User: The target is the twitching motility protein PilT from Oscillospiraceae.

Target sequence: MLQLIAGSKGTGKTKKIVGQAKAAVSQTDGKVAFIEKGAELTYDLPHDVRLFNTDDYDIGGAEAFYGFLAGIAASDYDVKHIFVDSVVKIVGDNTALVTEFVEKVDRLARKQEIEIVMTLSRDASEFSENINRFIVTNLA

Starting nanobody, numbered sequentially: QVQLVESGGGLVQPRGSLRLSCAASGFTSSIFLMSWYRQAPGKEREMVSTIILSFGGTNYSDSVKGRFTISRDNAKNTVYLHMNSLKPEDTAVYYCNADYKYGSPWGQGTQVTVSS

Modelled complex:
């Protein structure tokens, strides 16, 4: 299923989601993927987390990124956790487009039985119920 | 109203052990994760350990790995920090933090002092 961590820039979302990826590796027998835009987390994650930089594959926009997520799920049945830092950097900040994307990702996660966690660089109050229902925490 | 109440702090000799508890109450949605932080005099507050309540995954700072264990009582919204092989540098105020849908409240803290 999909879970969202909301919060304005500088509220510690990246540190939190990195900590969650480390916790997932320590608990799961499956594989853990972590996706970011750029190479900012290369030294912050354990070797057994597969780190993807979307710039390495020219991935941008919601449709391309959804295909990338679906491709990870399809290529390796052992992937049980996917973490995405700063999803808006990858898919853009259009609210309607983000809403549609989040709903598609939740359906993918449920169908493939994958836990997907993403960070949103906005306070939860900035989102409609269509996104807010996926928010598990709002950092201040 | 939400509350986090830490307990179990105190004075302990080096290489001693201590168990901290953090009891959560008044939360209006499920708690996503709970964490222990600490703040030593003159230092910034730092993460010690976290537990993700949906699947039980744990994470530890490098300074405490192998010495501290975080656990949860599933029925009580309570987390524990079992601290073993304590060192003077573990002296700090220890804070509980919980992340839930509406925020990330803190407890008031409990003092741990490691000296003889």
């Amino acid at each position: 299923m999909l879970q969202l961590i909301a919060g304005s820039k500088g509220t510690g979302k990246t540190k939190k989601i990195v900590g969650q990826a480390k916790a997932a590796v320590s608990q799961t027998d499956g594989k853990v993927a972590f996706i970011e835009k750029g190479a900012e987390l290369t030294y912050d994650l354990p070797h057994d987390v597969r780190l993807f930089n979307t710039d390495d594959y020219d991935i941008g926009g919601a449709e391309a990124f959804y295909g990338f997520l679906a491709g990870i799920a399809a290529s390796d049945y052992d992937v049980k956790h996917i973490f995405v830092d700063s999803v808006v950097k990858i898919v853009g900040d259009n609210t309607a487009l983000v809403t549609e994307f989040v709903e598609k990702v939740d359906r993918l996660a449920r169908k493939q039985e994958i836990e997907i966690v993403m960070t949103l660089s906005r306070d939860a109050s900035e989102f409609s119920e269509n996104i807010n229902r996926f928010i598990v925490t709002n950092l201040a | 109203q939400v509350q986090l109440v830490e307990s179990g702090g105190g004075l302990v000799q080096p290489r001693g052990s201590l168990r901290l508890s953090c009891a959560a109450s008044g939360f209006t949605s499920s708690i996503f994760l709970m964490s222990w932080y600490r703040q030593a005099p003159g230092k910034e507050r730092e993460m010690v350990s976290t537990i993700i309540l949906s699947f039980g995954g744990t994470n530890y700072s490098d300074s405490v790995k192998g010495r501290f264990t975080i656990s949860r009582d599933n029925a009580k919204n309570t987390v524990y920090l079992h601290m073993n092989s304590l060192k003077p540098e573990d002296t700090a105020v220890y804070y509980c933090n919980a992340d839930y849908k509406y925020g990330s409240p803190w407890g008031q803290g409990t003092q741990v002092t490691v000296s003889s």

All structures and binding outcomes here are computed predictions, not measurements.

Does the nanobody's I52F variant outperform the starting design at binding?

Expert: Yes, it is predicted to, and it becomes the working design. In CDR2, I52 rests against the target's helical Q20 and A23. The larger ring also covers G19, whose lack of a side chain plausibly leaves room for it. Nearby, binder N59 gains a hydrogen bond to G19's backbone, while binder T58 loses one to target S26.

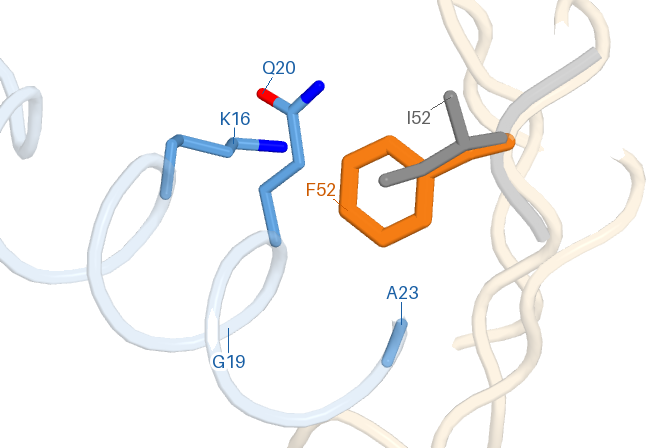
I52F beside target G19, Q20 and A23, with the old side chain gray, the new one orange and target residues blue. Only one of the repeated predictions is pictured each time, with dashes for its possible hydrogen bonds; the text follows the consensus of the predictions, so the two can differ.

User: What's the binding verdict on G57L?

Expert: Unfavorable: predicted binding is much weaker. G57 in CDR2 only grazes target A23 and Q27. Leucine adds bulk and restricts the backbone, but the variant has no reliable placement on the target, so the cause is uncertain.

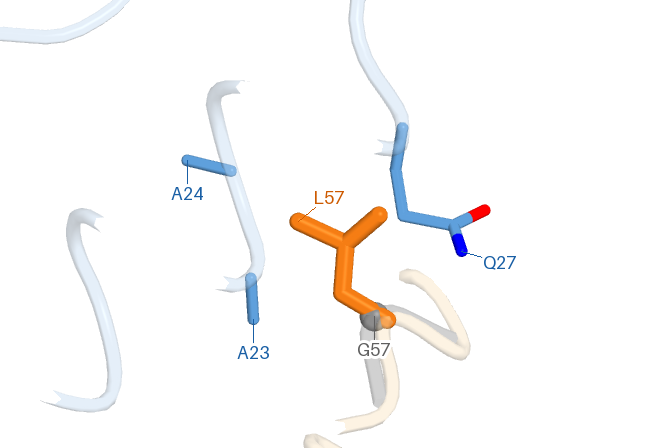
G57L overlaid on the earlier pose, near target A23, A24 and Q27.

User: Suppose someone swapped in F55M. Would that be an upgrade?

Expert: No, a large predicted downgrade. F55 in CDR2 lies across target Q20, A23, A24 and Q27. Flexible methionine may not replace that ring in this version of the loop, though no dependable complex emerges to show it.

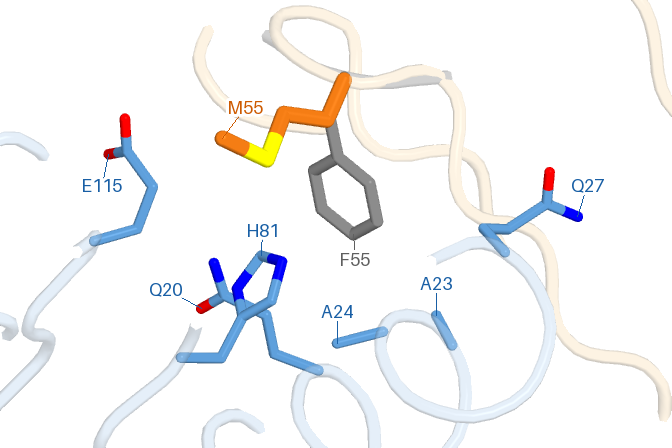
F55M overlaid on the earlier pose, near target Q20, A23, A24 and Q27.

User: Would I regret ordering L33D, F52S and F55V together?

Expert: Probably; predicted binding gets far worse. Both CDR2 rings covering the target helix shrink, and CDR1's L33, which skims target K16, becomes charged. Lost nonpolar contact is a plausible cause, but the pose is unresolved and no single edit can be blamed.

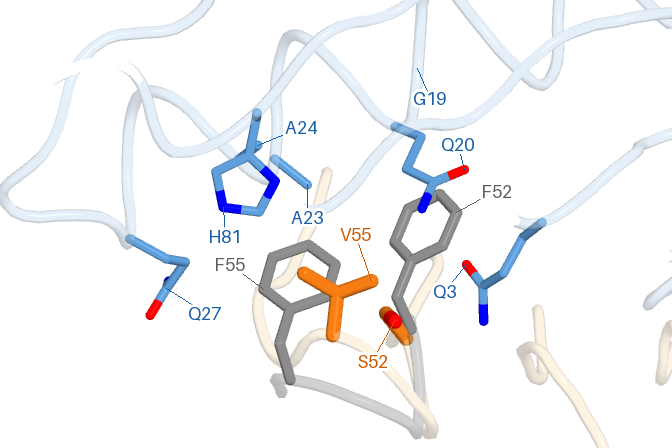
F52S and F55V overlaid on the earlier pose, near target G19, Q20, A23 and A24.

User: Is F55Y an improvement or a regression?

Expert: A large regression in predicted binding. Tyrosine keeps the ring that meets target A23 and A24, adding only a hydroxyl. That group may be hard to accommodate, but the modelled placement is too uncertain to tell.

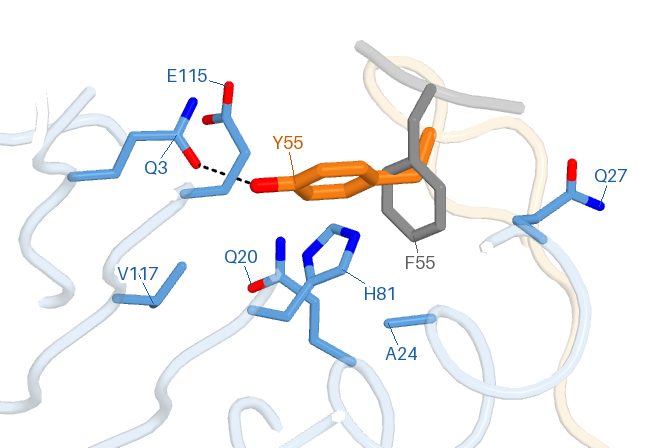
F55Y near target A24, Q27, H81 and E115.

User: Does L33Q outperform the working design?

Expert: No, it is predicted to underperform badly, with no settled binding position. L33 has only a glancing contact with target K16, so the contacts don't explain this. Leucine might help support the binder's own loops.

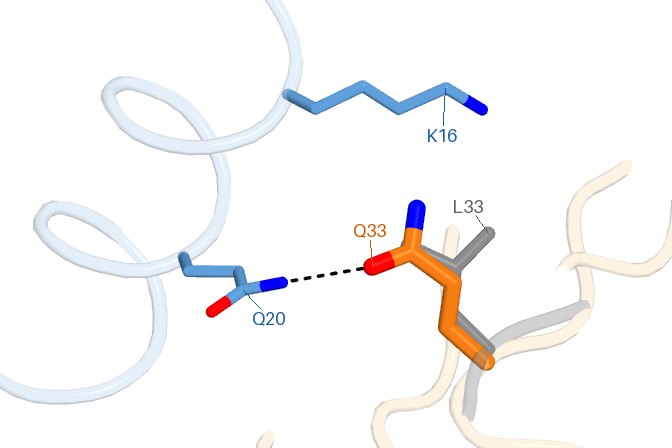
L33Q near target K16 and Q20.

User: What's the verdict on G57F with D99A?

Expert: Unfavorable: computed binding is far weaker. D99 in CDR3 forms a salt bridge with target K16 and touches T137. Alanine cannot keep that charge pairing, while phenylalanine adds bulk near target A23 and Q27. Either could matter, and there is no trustworthy pose to consult.

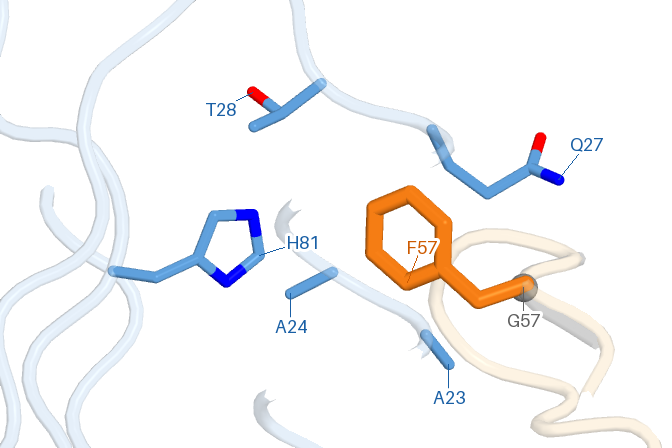
G57F overlaid on the earlier pose, near target A23, A24 and Q27.

User: Suppose I swap in N59R. Is that an upgrade?

Expert: No, a steep predicted downgrade. N59 in CDR2 hydrogen-bonds to the backbone of target G19 and A23. Long, charged arginine may not fit where a short amide does, although its position cannot be modelled with confidence.

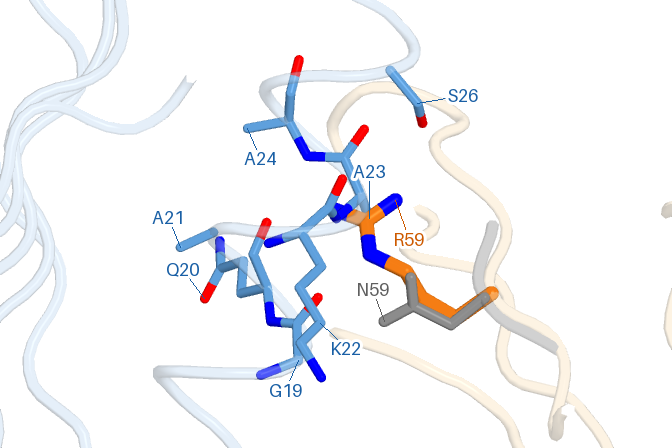
N59R overlaid on the earlier pose, near target G19, K22 and A23.

User: Is F52N something I'd regret ordering?

Expert: No, predicted binding improves, and this becomes the working design. Asparagine gives up the ring's contact with target G19 and A23, but stays against Q20 and hydrogen-bonds to it. Binder S54 gains a hydrogen bond to target Q3, while binder N59 loses its bonds to the helix backbone. The new polar pairings may outweigh those losses in this setting.

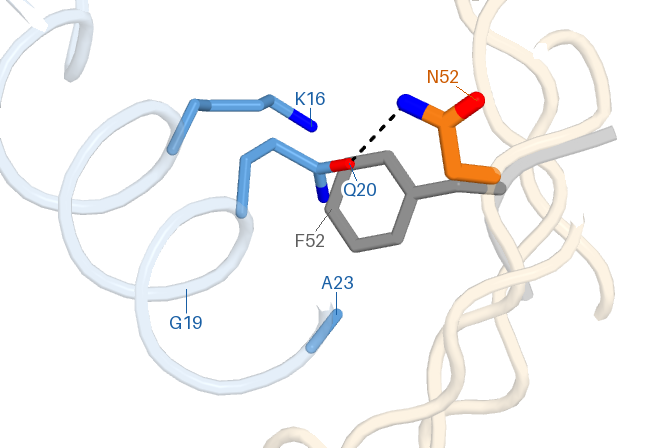
F52N beside target G19, Q20 and A23.

User: Are F55M and G57L together an improvement or a regression?

Expert: A predicted improvement, and both are carried forward. M55 leaves the ring's site at target A23, A24, Q27 and H81 and reaches E115. L57 takes over A23 and A24, a good nonpolar match for leucine. Binder T58 now hydrogen-bonds to target Q27, and N59 regains its bond to G19.

Each edit fares badly alone, so leucine may need the space F55 vacates. Those earlier steps have F52, however, so N52 could also contribute.

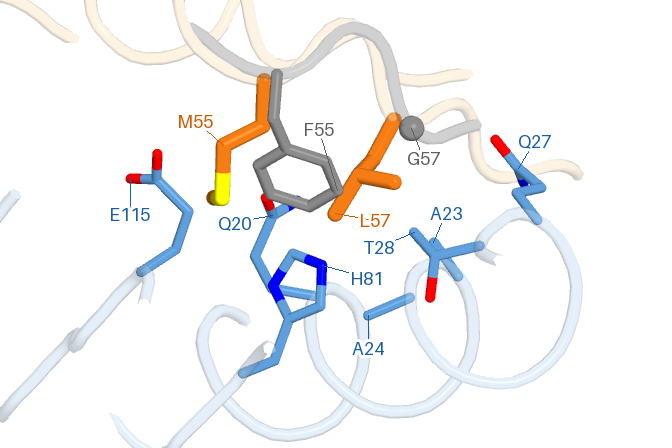
F55M and G57L near target A23, A24, Q27 and E115.

User: Does N52L with D99T outperform the working design?

Expert: No, it is predicted to fall far behind. Leucine cannot make N52's hydrogen bond to target Q20, and neutral threonine cannot make D99's salt bridge to K16. With no credible pose, their separate effects are unknown.

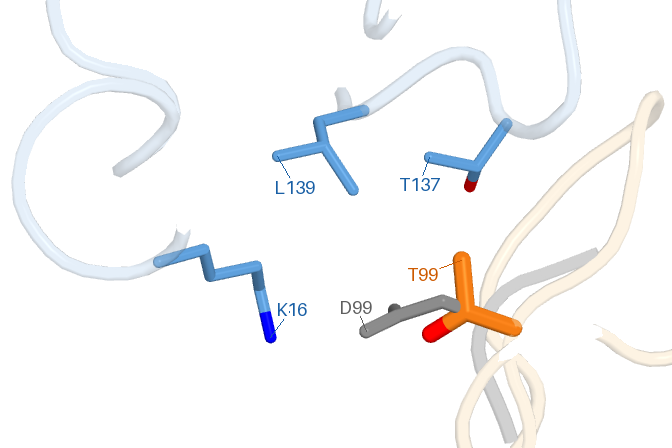
D99T overlaid on the earlier pose, near target K16, T137 and L139.

User: What's the verdict on F32Y, N52D and D99R?

Expert: Unfavorable: much weaker predicted binding, and no clear docking position. CDR1's F32 sits against target Q3, I5, V136 and T137, and tyrosine brings a hydroxyl to this partly nonpolar patch. D52 puts a charge by target Q20, and R99 could repel target K16. Any of these might be responsible.

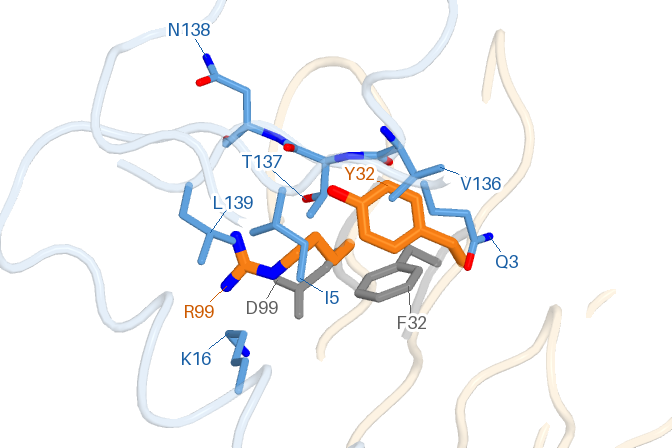
F32Y and D99R overlaid on the earlier pose, near target I5, K16, V136 and T137.

User: Would swapping in F32W, T58D and K101V be an upgrade?

Expert: No, a large predicted downgrade. W32 keeps contact with target I5, V136 and T137, reaches Q20 and hydrogen-bonds to Q3. D58 retains T58's bonds to target Q27. In CDR3, V101 keeps K101's backbone pairing with target V136 but loses the hydrogen bonds to N132 and N138. That loss is a reasonable suspect, though it is not isolated.

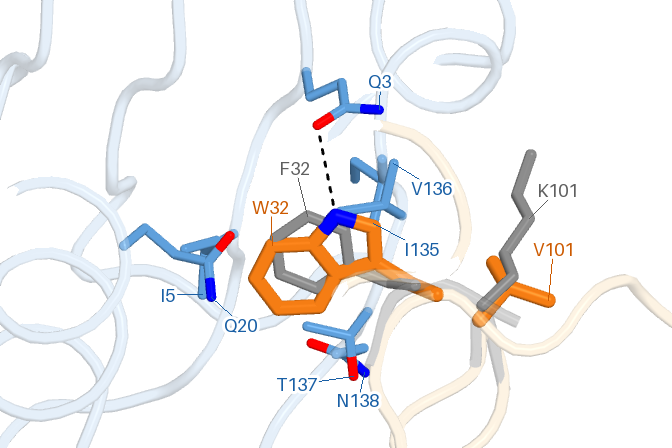
F32W and K101V near target Q3, I5, V136 and N138.

User: Would I regret ordering T50K, T58S and S104N?

Expert: Probably; computed binding drops sharply and the pose becomes uncertain. Binder T50 only brushes target Q20, and S104 in CDR3 is at the fringe of T137 and L139. Serine keeps a hydroxyl like that of T58, which bonds to target Q27. K50 might crowd the interface or repel target K16, but the contacts give no clear explanation.

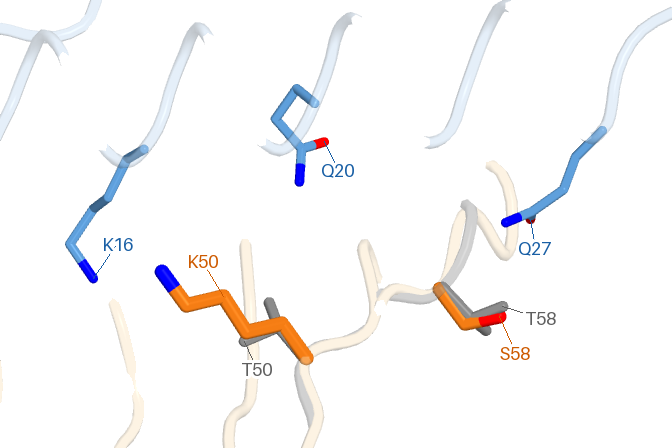
T50K and T58S overlaid on the earlier pose, near target K16, Q20 and Q27.

User: Is N52F an improvement or a regression?

Expert: Neither; it is predicted to perform on par, so N52 stays. The ring covers target G19 and Q20, but the hydrogen bond to Q20 goes, as does binder S54's bond to Q3. Surface contact seems to offset hydrogen bonding here. Asparagine's earlier advantage apparently depends on the surrounding loop.

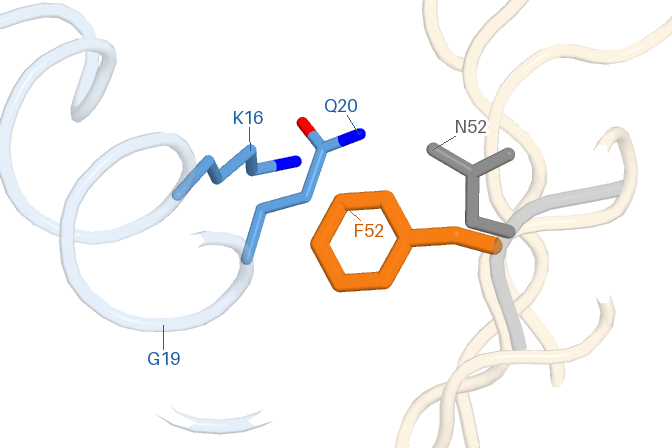
N52F beside target K16, G19 and Q20.

User: Does the F32D, N52F and L57Y variant outperform the working design?

Expert: No, it is predicted to underperform. D32 forms a salt bridge with target K16 and a hydrogen bond to T137, but leaves Q3 and I5. F52 meets target Q20 and A23, while Y57 extends to Q27 and hydrogen-bonds to H81. Binder S54, T58 and Y100 each lose hydrogen bonding. Since N52F alone is neutral, the cost probably involves the other edits, perhaps the missing ring at 32.

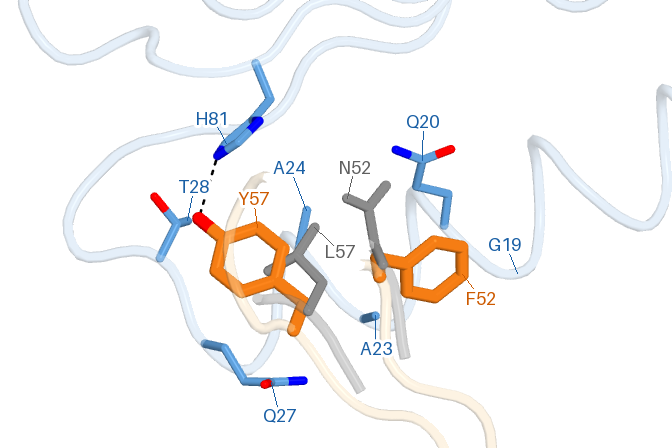
N52F and L57Y near target Q20, A23, Q27 and H81.

User: What's the verdict on N52Y, L53I and G56A?

Expert: Favorable: predicted binding is stronger, and all three join the working design. Y52 covers target G19 and Q20 and hydrogen-bonds to the backbone of K16 and Q20, combining ring contact with polar bonding. I53, like L53, makes no lasting target contact, and A56, like G56, only skirts Q27. Tyrosine is the likeliest contributor, but its neighbors could help shape CDR2.

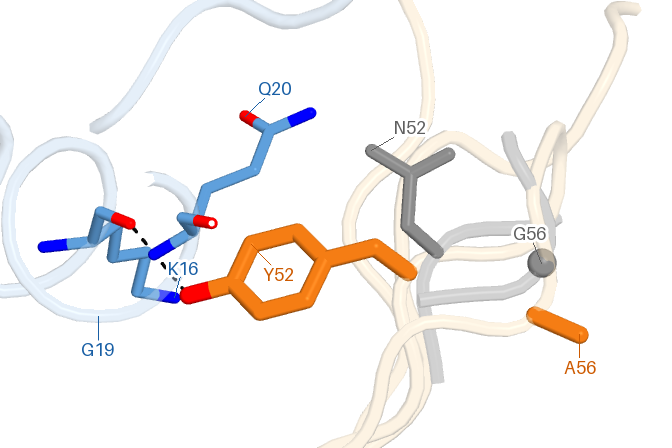
N52Y and G56A near target K16, G19 and Q20.

User: Suppose someone swapped in F32L. Would that be an upgrade?

Expert: No, a large predicted downgrade, with no convincing pose. F32 spans target I5, Q20, V136 and T137. Leucine is also nonpolar, so the size or flat shape of phenylalanine probably matters.

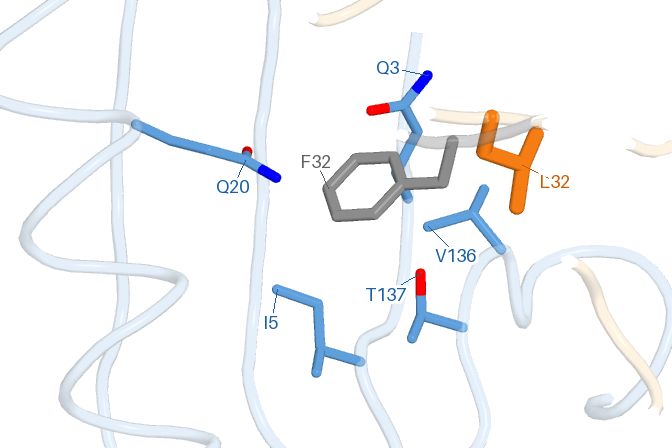
F32L near target I5, Q20, V136 and T137.

User: Which design comes out best, and what does this target want?

Expert: The best carries I52Y, L53I, F55M, G56A and G57L. It is predicted to bind far better than the start, with a confidently modelled interface.

Its sequence: QVQLVESGGGLVQPRGSLRLSCAASGFTSSIFLMSWYRQAPGKEREMVSTIYISMALTNYSDSVKGRFTISRDNAKNTVYLHMNSLKPEDTAVYYCNADYKYGSPWGQGTQVTVSS

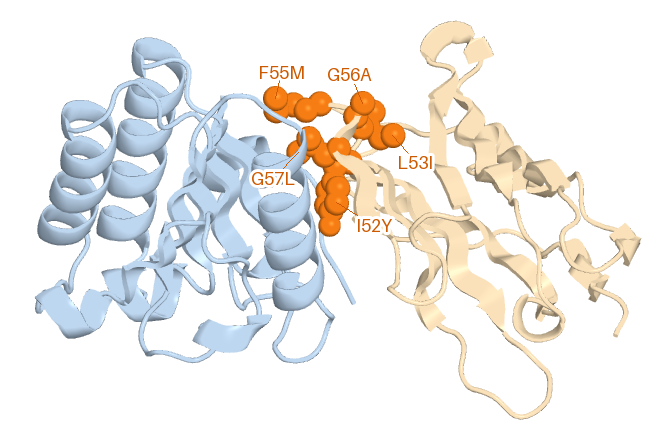
The whole final complex, with the target pale blue, the binder pale orange and the changed side chains as orange spheres.

The predictions favor a CDR2 fitted to the target's helix from K16 to Q27. At binder 52, the best design has a ring that can also hydrogen-bond, though asparagine and phenylalanine are workable. Nonpolar L57 covers target A23 and A24, paired with flexible M55 against H81 and E115. Short polar T58 and N59 bond to target Q27 and G19.

Elsewhere, they favor keeping binder F32 against target I5 and V136, and acidic D99 opposite target K16. Binder Y100 and K101 hydrogen-bond to the target's T137, V136 and N132, largely through backbone atoms. The case for D99 and K101 rests on their contacts and on combined edits.

They disfavor leucine at 32, glutamine at 33 and arginine at 59, as well as changing 55 or 57 alone in the early loop. New charges appear only in variants with weaker predicted binding, even when one forms a salt bridge.